# Mutating an antibody against a Fusobacteriaceae Se/S carrier-like protein

The surface covered by this antibody centred on a helix bearing lysines, serines and hydrophobic side chains, with a neighbouring strand and loop at its edge. It belonged to a putative Se/S carrier protein-like domain-containing protein from Fusobacteriaceae. The binder was an Fv, the paired heavy and light variable domains. All structures and outcomes described here came from a structural model and remain plausible but untested predictions.

Target sequence: MRSETFCLIAADSTHQIMKLEKLILENNIKVRIIPVPKEVTANCGLSIKFDVSDLKKIKSLIQNDNKKDDFDFCLYNVEKSRLKKQITKI

Starting design: VH: QVQLVQSGAEVKKPGSSVKVSCKASGYTFTNYDIHWVRQAPGQGLEWIGVIYTNYGLAAYNQKFKGRATITADKSTSTAYMELSSLRSEDTAVYYCARAPANDDDPDDYFDVWGQGTLVTVSS VL: QIQLTQSPSSLSASVGDRVTITCSASSSVNYLYWYQQKPGKAPKAWIYKTSNLDSGVPSRFSGSGSGTDYTLTISSLQPEDFATYYCQQDHTSPITFGGGTKVEIK

Backbone model:
């Protein structure tokens, strides 16, 4: 088996991605920075890879930290295998 | 009246699969996530995974990843757990349980449990 | 993952006794949850977010603790309280439970 399922957080700002990663790590949630997939945006950039089991906690951290209309984070579910890659917005 | 009603007991051979259903009633299905927890005879509780009912996404305990599949059908308010490649050590009572799907105050507290489904795996 | 160690694994006490069950986490958690399970039955929600009694739970039950060390206390044990009690954490995935504490009435 070579399939993988994970979630991504993408934003237009590399600074915002790095800031959010710090917040998530301070809350003892394991995440990694990876390049944003081309299917998500035409722009080069960074994204945060995390396990779907942390979805509710991570959404709560985003909402509590950015408690304004100024939401620039988008979340995606990614399914990868040898034959397909599917990215679905959450 | 809030309740979770599970499908009946099953007897399975090693190497086969089982699919347990969990029918929710008395509440708005997408306001709660459905978790699956099992209990081997005379032992404690072991978390299998969850279906996030409002997102349609499942998360799994790494121990069961690759063998467990958790799904939900919103139109029937029913969650399912399928466990494949069964072994004798998979003999257990399988429970579904609900937890609030509130993103503002996330909380995996299982306030309502199904009655349990005994799955027996024997040669 | 976070291990929860319950102590004692079983105990025997008389009606009217004060009973204390401990749950120790391998690393700090924000909250702890407790469930009561009687033989042949599903677990029942009992205490949420460390100290809040679920609906219908008698006031002789209480929960306390923080960090890694948590307790469930029964101030005056009653015959209907014999059961197995499980603690649970939801701080990190996977969700884990303690091994249970079986409470028996003498």
């Amino acid at each position: 088996m070579r399939s993988e399922t994970f979630c991504l957080i993408a934003a237009d700002s590399t600074h915002q991605i790095m800031k959010l990663e710090k917040l998530i790590l301070e809350n003892n949630i394991k995440v990694r920075i990876i390049p944003v997939p081309k299917e998500v945006t035409a722009n080069c950039g960074l994204s945060i890879k995390f396990d779907v089991s942390d979805l509710k906690k991570i959404k709560s951290l985003i909402q509590n930290d950015n408690k304004k209309d100024d939401f620039d984070f988008c979340l995606y579910n990614v399914e990868k295998s040898r034959l397909k890659k599917q990215i679905t917005k959450i | 009246q809030v309740q979770l009603v599970q499908s009946g007991a099953e007897v399975k051979k090693p190497g086969s699969s089982v699919k347990v259903s969990c029918k929710a009633s008395g509440y708005t299905f997408t306001n709660y996530d459905i978790h699956w927890v099992r209990q081997a005879p005379g032992q404690g509780l072991e978390w299998i995974g969850v279906i996030y009912t409002n997102y349609g996404l499942a998360a799994y305990n790494q121990k069961f990843k690759g063998r467990a599949t958790i799904t939900a059908d919103k139109s029937t308010s029913t969650a399912y757990m399928e466990l494949s490649s069964l072994r004798s050590e998979d003999t257990a009572v399988y429970y579904c349980a609900r937890a609030p799907a509130n993103d503002d105050d996330p909380d995996d507290y299982f306030d309502v449990w199904g009655q349990g489904t005994l799955v027996t795996v024997s040669s | 993952q976070i291990q929860l160690t319950q102590s004692p694994s079983s105990l025997s006490a008389s009606v009217g006794d004060r009973v204390t069950i401990t749950c120790s986490a391998s690393s700090s958690v924000n909250y702890l949850y407790w469930y009561q399970q009687k033989p042949g039955k599903a677990p029942k929600a009992w205490i949420y977010k460390t100290s809040n009694l679920d609906s219908g739970v008698p006031s002789r039950f209480s929960g306390s603790g923080s960090g890694t060390d948590y307790t469930l206390t029964i101030s005056s044990l009653q015959p209907e309280d014999f059961a197995t009690y499980y603690c649970q954490q939801d701080h990190t995935s996977p969700i884990t439970f303690g091994g249970g504490t079986k409470v028996e009435i003498k």

Antibody residues carry the prefix H: or L: for the heavy or light chain, and target residues have none. Numbering is sequential along each chain, not by an antibody scheme.

At the start, H:D33 and H:D108 formed salt bridges with K56. The antibody's CDR-H2 loop covered a hydrophobic patch around V52, L55 and I90, CDR-H3 lay against K56, K59 and S60, and CDR-L3 hydrogen-bonded to S53 and K57. Each design was made from, and compared with, the best one so far, called the incumbent.

## Design 1: H:L57V and H:D104S

Combining H:L57V with H:D104S reduced predicted binding. H:L57 had rested against V52, N77 and I90, whereas H:D104 only grazed S60, Q63 and N64. The variant could not be placed reliably, so its contacts were unknown. The shorter valine may have fallen short of the hydrophobic patch, but neither mutation was tested alone.

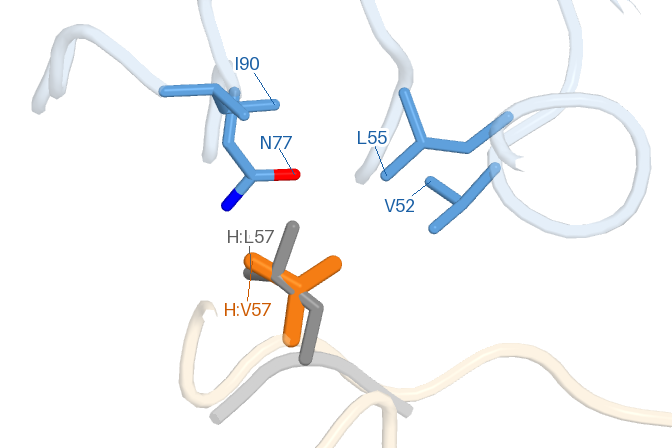
H:L57V beside V52, L55, N77 and I90, with the old side chain gray, the new one orange and target residues blue. Here and below, any dashes link polar atoms that lie close in one sampled model; a bond that most other predictions lack is treated as absent in the text.

## Design 2: H:D103G and H:P106S

The predicted effect of H:D103G with H:P106S was negative. In CDR-H3, H:D103 had touched K59 and hydrogen-bonded through its backbone to S60, while H:P106 lay against K56 and S60. No dependable pose emerged. Adding glycine and removing proline both loosen a backbone, so either could have unsettled the loop.

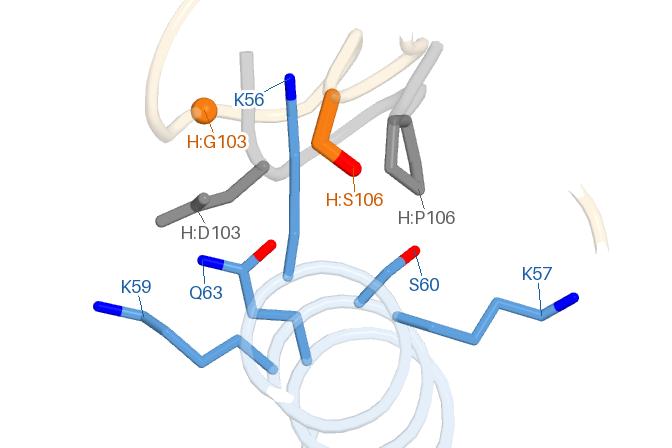
H:P106S and H:D103G with K56, K57, K59, S60 and Q63.

## Design 3: H:D103V

H:D103V gave a predicted gain and became the incumbent. Valine kept the contact with K59 and the backbone hydrogen bond to S60, and it also nestled against S60. Lysine is charged only at its tip, and its long hydrocarbon stem can suit a nonpolar neighbour. That may be why valine served better here than an acid.

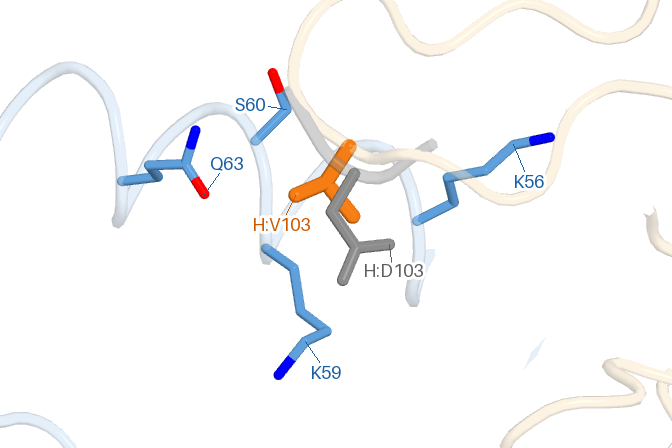
H:D103V with K56, K59, S60 and Q63.

## Design 4: H:P106T

On the new incumbent, H:P106T caused a large predicted loss. The proline had sat against K56 and S60, and with threonine the antibody's placement became uncertain. Proline both offers a compact nonpolar surface and restricts the backbone, and threonine probably could not fill those roles.

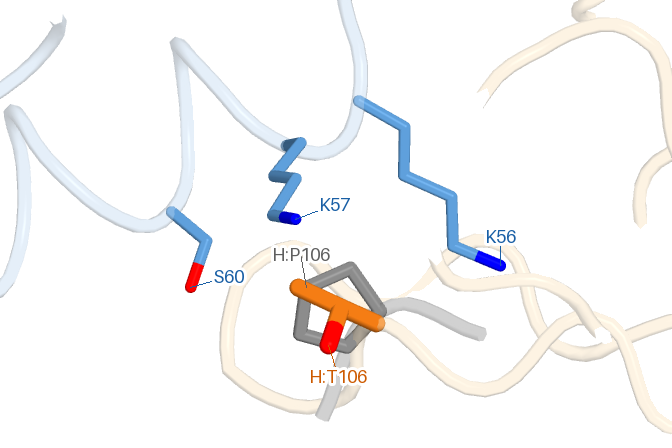
H:P106T beside K56, K57 and S60.

## Design 5: H:P106D and H:D107E

Predicted binding fell sharply with H:P106D and H:D107E. In the incumbent, the proline touched K56 and S60, and the backbone of H:D107 hydrogen-bonded to K56. The new contacts could not be established. Extra negative charge near a lysine can look attractive, but here it may have come at the cost of the loop's shape.

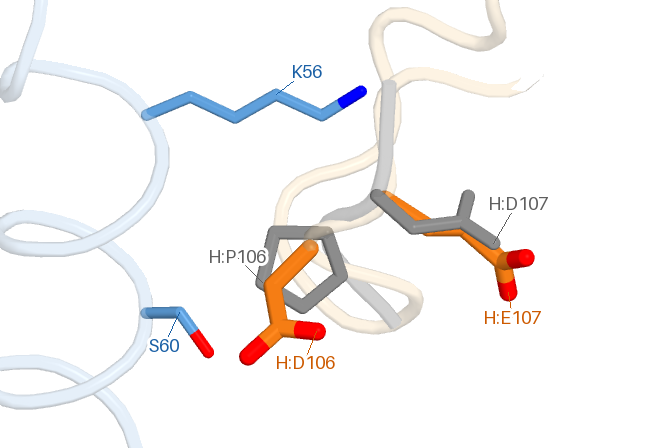
H:P106D and H:D107E with K56 and S60.

## Design 6: H:Y55F and H:A59S

Together, H:Y55F and H:A59S had a strongly negative predicted effect. In CDR-H2, H:Y55 had lain across L55, K59 and I90, and H:A59 against V52 and S53. One mutation removed a hydroxyl and the other added one. Without a trustworthy pose, this design alone could not show which mattered.

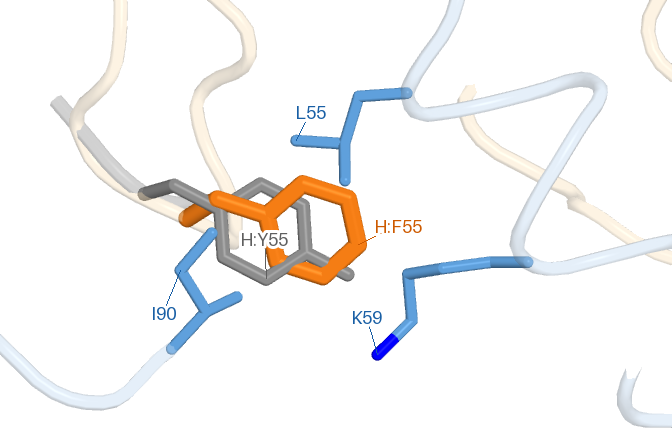
H:Y55F with L55, K59 and I90.

## Design 7: H:P106D

H:P106D alone greatly reduced predicted binding. The proline's fit against K56 and S60 gave way to an unresolved interface. This mutation was therefore sufficient for a loss like that of design 5, although H:D107E was not thereby shown to be harmless. As with threonine, the missing ring was a likely cause.

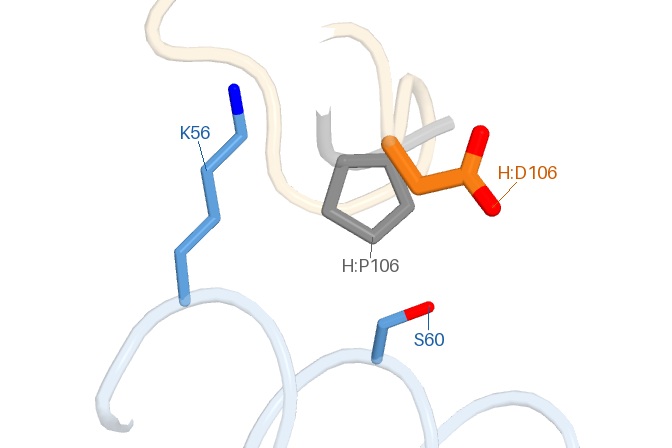
H:P106D beside K56 and S60.

## Design 8: H:A59S

By itself, H:A59S produced a predicted loss. Alanine's methyl group had met V52 and S53, where a hydroxyl might have been hard to accommodate, though the model was too uncertain to show this. The loss was smaller than in design 6, suggesting that H:Y55F had added damage there.

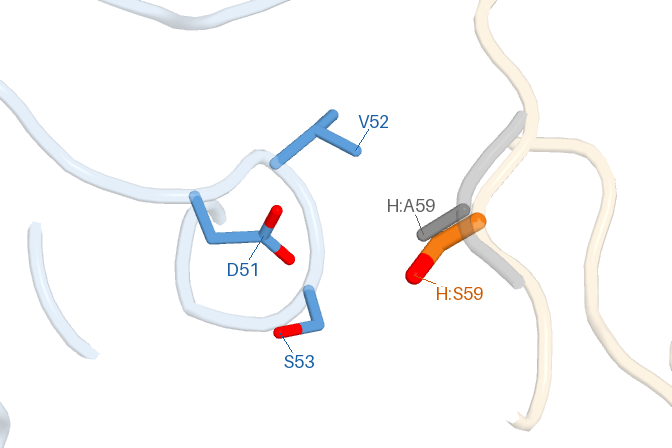
H:A59S with D51, V52 and S53.

## Design 9: H:L57Y and L:S93A

A large predicted loss followed H:L57Y with L:S93A. The leucine had fitted against V52, N77 and I90, and L:S93 had hydrogen-bonded to S53. No reliable arrangement was found for the variant. Tyrosine may have crowded the patch, and alanine has no hydroxyl for hydrogen bonding, but the two effects could not be separated.

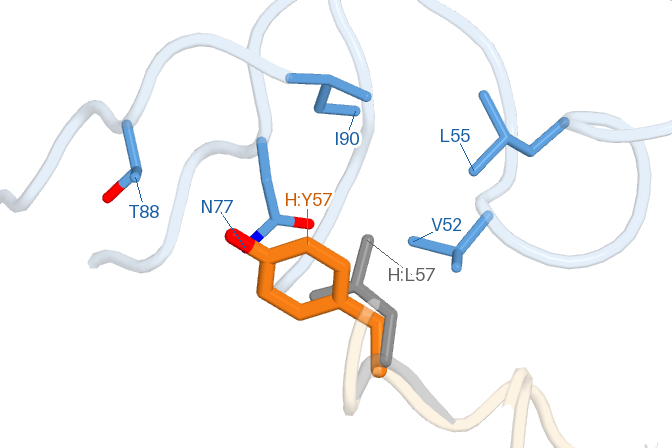
H:L57Y with V52, L55, N77, T88 and I90.

## Design 10: H:A58L and L:H91Q

H:A58L with L:H91Q improved predicted binding, and both joined H:D103V in the incumbent. L:H91 had hydrogen-bonded to N28 and, through its backbone, to K57. Glutamine instead bonded to the backbone of N27 and N28, an interaction well suited to its flexible amide side chain. L:N30 also gained hydrogen bonds to N28 and the backbone of N27, and H:P106 came against K57.

H:L58 only brushed V52, as alanine had. Nearby, H:Y52 lost its hydrogen bond to the S53 backbone, and H:A59 lost its packing against V52 and S53. The new light-chain bonds offered a plausible explanation for the gain, but the credit belonged to the pair.

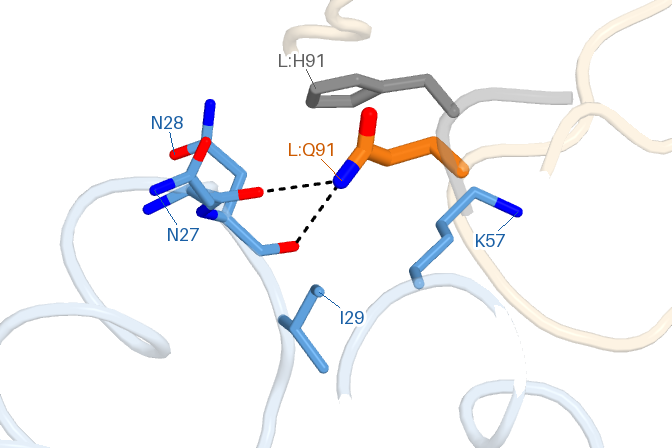
L:H91Q with N27, N28, I29 and K57.

## Design 11: H:A101V

The predicted effect of H:A101V was strongly negative. Both side chains made only glancing contact with K56. Elsewhere, H:D104 lost a hydrogen bond to Q63 and L:D90 lost a salt bridge with K57, while H:Y52 regained its bond to the S53 backbone. The branched valine may have strained CDR-H3, but the contacts did not clearly explain so large a loss.

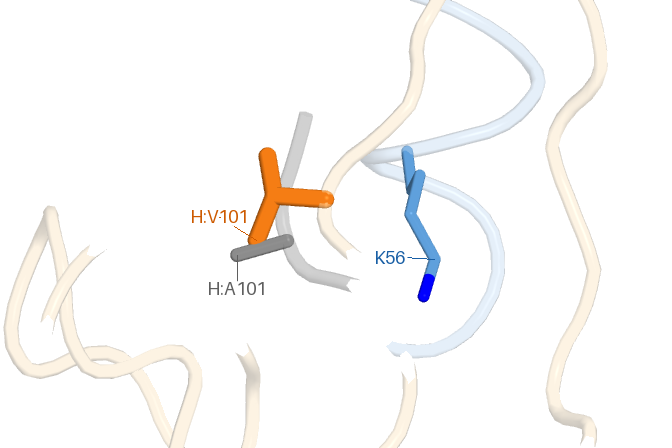
H:A101V beside K56.

## Design 12: H:D33T

With H:D33T, predicted binding was greatly reduced. This CDR-H1 aspartate had formed a salt bridge with K56, which neutral threonine cannot do. The variant had no well-defined position on the target, consistent with that charge pair being an anchor.

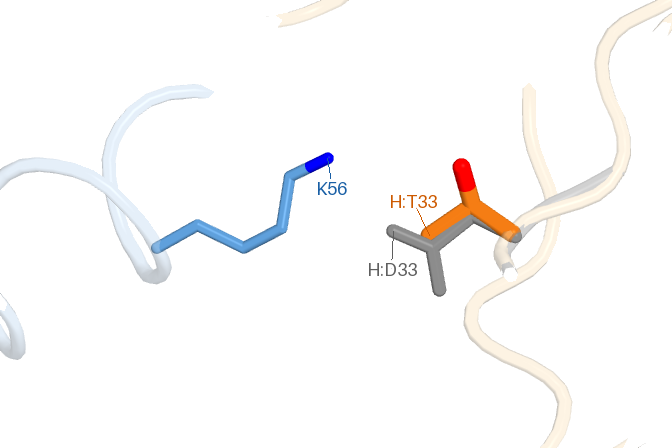
H:D33T beside K56, with the variant laid onto the incumbent's pose.

## Design 13: H:Y52S

H:Y52S brought a large predicted loss. The tyrosine had pressed against V52 and S53, and the model could not settle on a complex without it. Serine keeps a hydroxyl but has neither the reach nor the broad face of the ring, so lost packing was the likely cause.

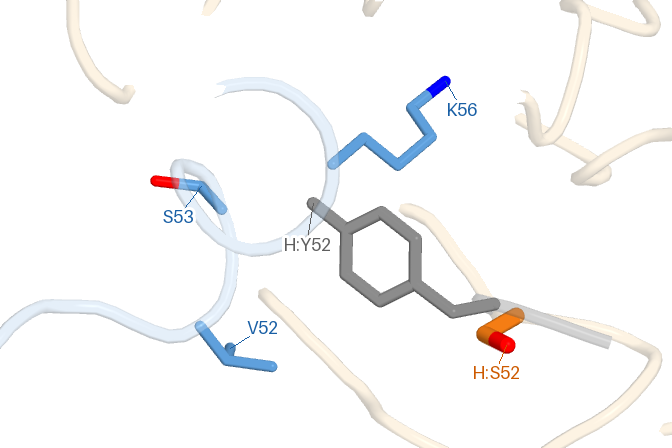
H:Y52S with V52, S53 and K56, with the variant superimposed on the incumbent's pose.

## Design 14: H:V103P

Predicted binding dropped steeply with H:V103P. Valine had contacted K59 and S60 and made a backbone hydrogen bond to S60, while proline's contacts remained undetermined. Although also nonpolar, proline constrains the backbone and lacks an amide hydrogen. It probably could not support the local conformation that valine allowed.

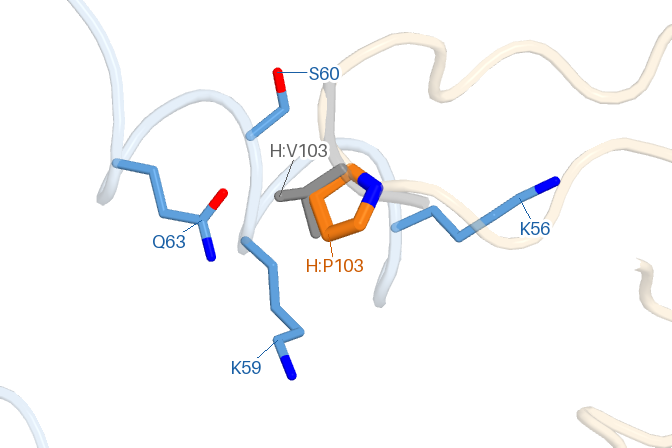
H:V103P with K56, K59, S60 and Q63.

## Design 15: H:P100D

H:P100D had a positive predicted effect and was carried into the incumbent. Aspartate kept proline's backbone hydrogen bond to K56 and made no salt bridge to the target. H:V103 gained contact with K56, while L:D90 lost its salt bridge with K57, which was evidently dispensable here. A relaxed loop or added negative charge near the lysine-rich helix might have helped, but the contacts did not settle the cause.

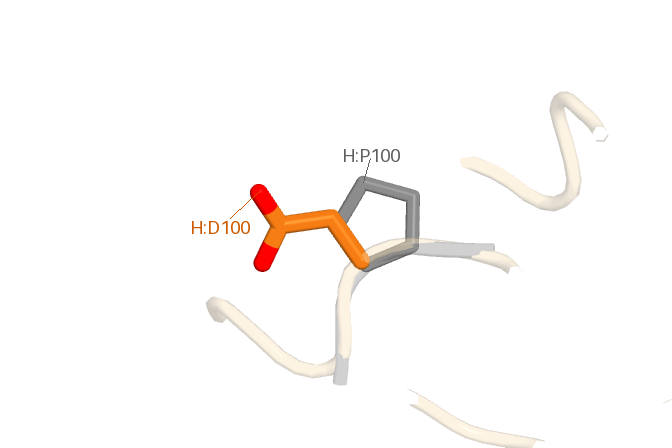
H:P100D, with no target residue close enough to be drawn.

## Design 16: H:P106D

Repeated on this incumbent, H:P106D gave a large predicted loss. The proline by then lay against K56, K57 and S60, and its replacement again left the pose in doubt. The same substitution had helped at H:P100, whose contact was through the backbone. The difference suggested that H:P106 was needed for the fit of its ring against the helix.

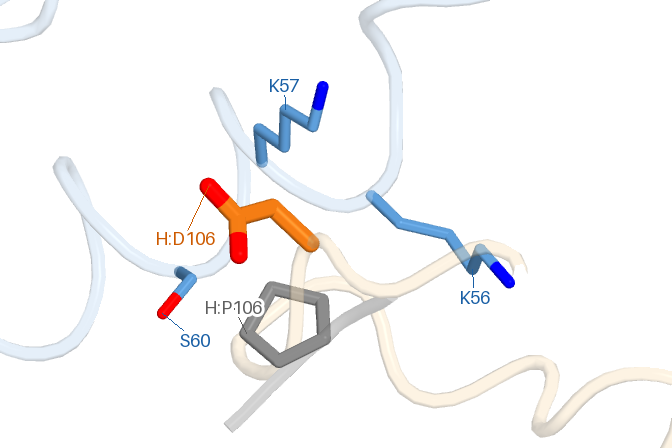
H:P106D with K56, K57 and S60, with the variant laid onto the incumbent's pose.

## Design 17: H:D104K

H:D104K left predicted binding essentially unchanged, and the incumbent stayed. Aspartate's hydrogen bond to Q63 was replaced by bonds from the lysine's backbone to S60 and N64. Tolerance of a charge reversal suggested that this side chain mattered little, or that the new bonds compensated.

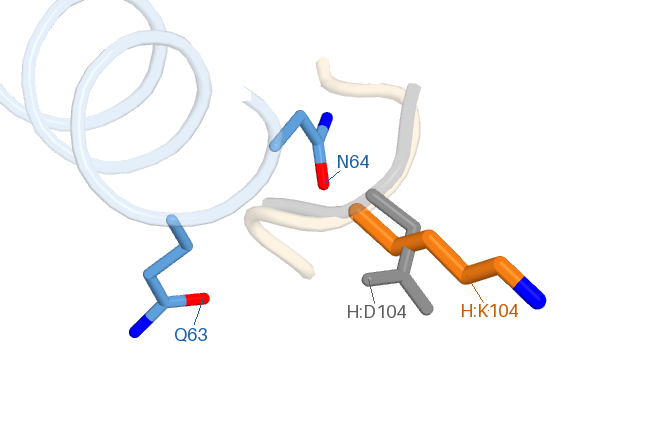
H:D104K with Q63 and N64.

## The final design

Design 15 was the best overall, carrying H:A58L, H:P100D, H:D103V and L:H91Q. Its predicted binding was greatly improved over the start, and its interface was modelled with confidence.

Final design: VH: QVQLVQSGAEVKKPGSSVKVSCKASGYTFTNYDIHWVRQAPGQGLEWIGVIYTNYGLLAYNQKFKGRATITADKSTSTAYMELSSLRSEDTAVYYCARADANVDDPDDYFDVWGQGTLVTVSS VL: QIQLTQSPSSLSASVGDRVTITCSASSSVNYLYWYQQKPGKAPKAWIYKTSNLDSGVPSRFSGSGSGTDYTLTISSLQPEDFATYYCQQDQTSPITFGGGTKVEIK

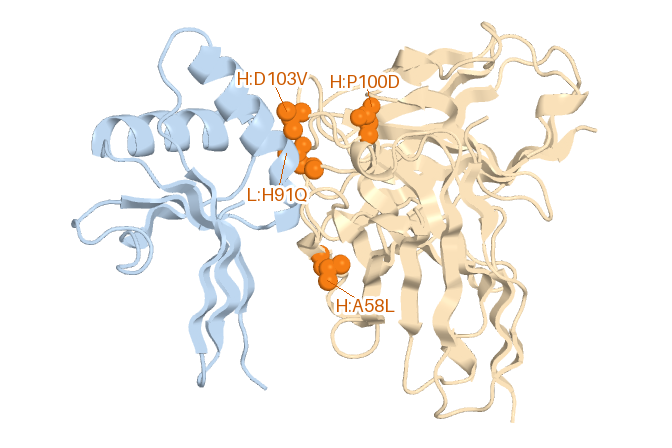
The whole final complex, with the target pale blue, the binder pale orange and side chains that differ from the start as orange spheres.

## What this target wants from a binder

The predictions favored an interface built around K56, with acids at H:D33 and H:D108 pairing with its charge and the backbones of H:D100 and H:D107 supplying hydrogen bonds. Along the helix from K56 to S60, they favored compact nonpolar side chains, specifically H:V103 and H:P106.

Over V52, L55 and I90, the preferred cover was aromatic or aliphatic, from H:Y52, H:Y55 and H:L57. At N27 and N28, the amides of L:N30 and L:Q91 appeared suitable, although the glutamine was only tested alongside H:A58L.

The predictions argued against replacing H:P106 with a polar residue, neutralizing H:D33, shrinking H:Y52, enlarging H:A101, adding a hydroxyl at H:A59 or putting proline in place of H:V103. Resizing H:L57 was also disfavored, though only tested in paired mutations. Despite the target's lysines, negative charge was no general remedy: the model favored keeping the acids that paired with K56 and using nonpolar side chains where the loop lay against the helix.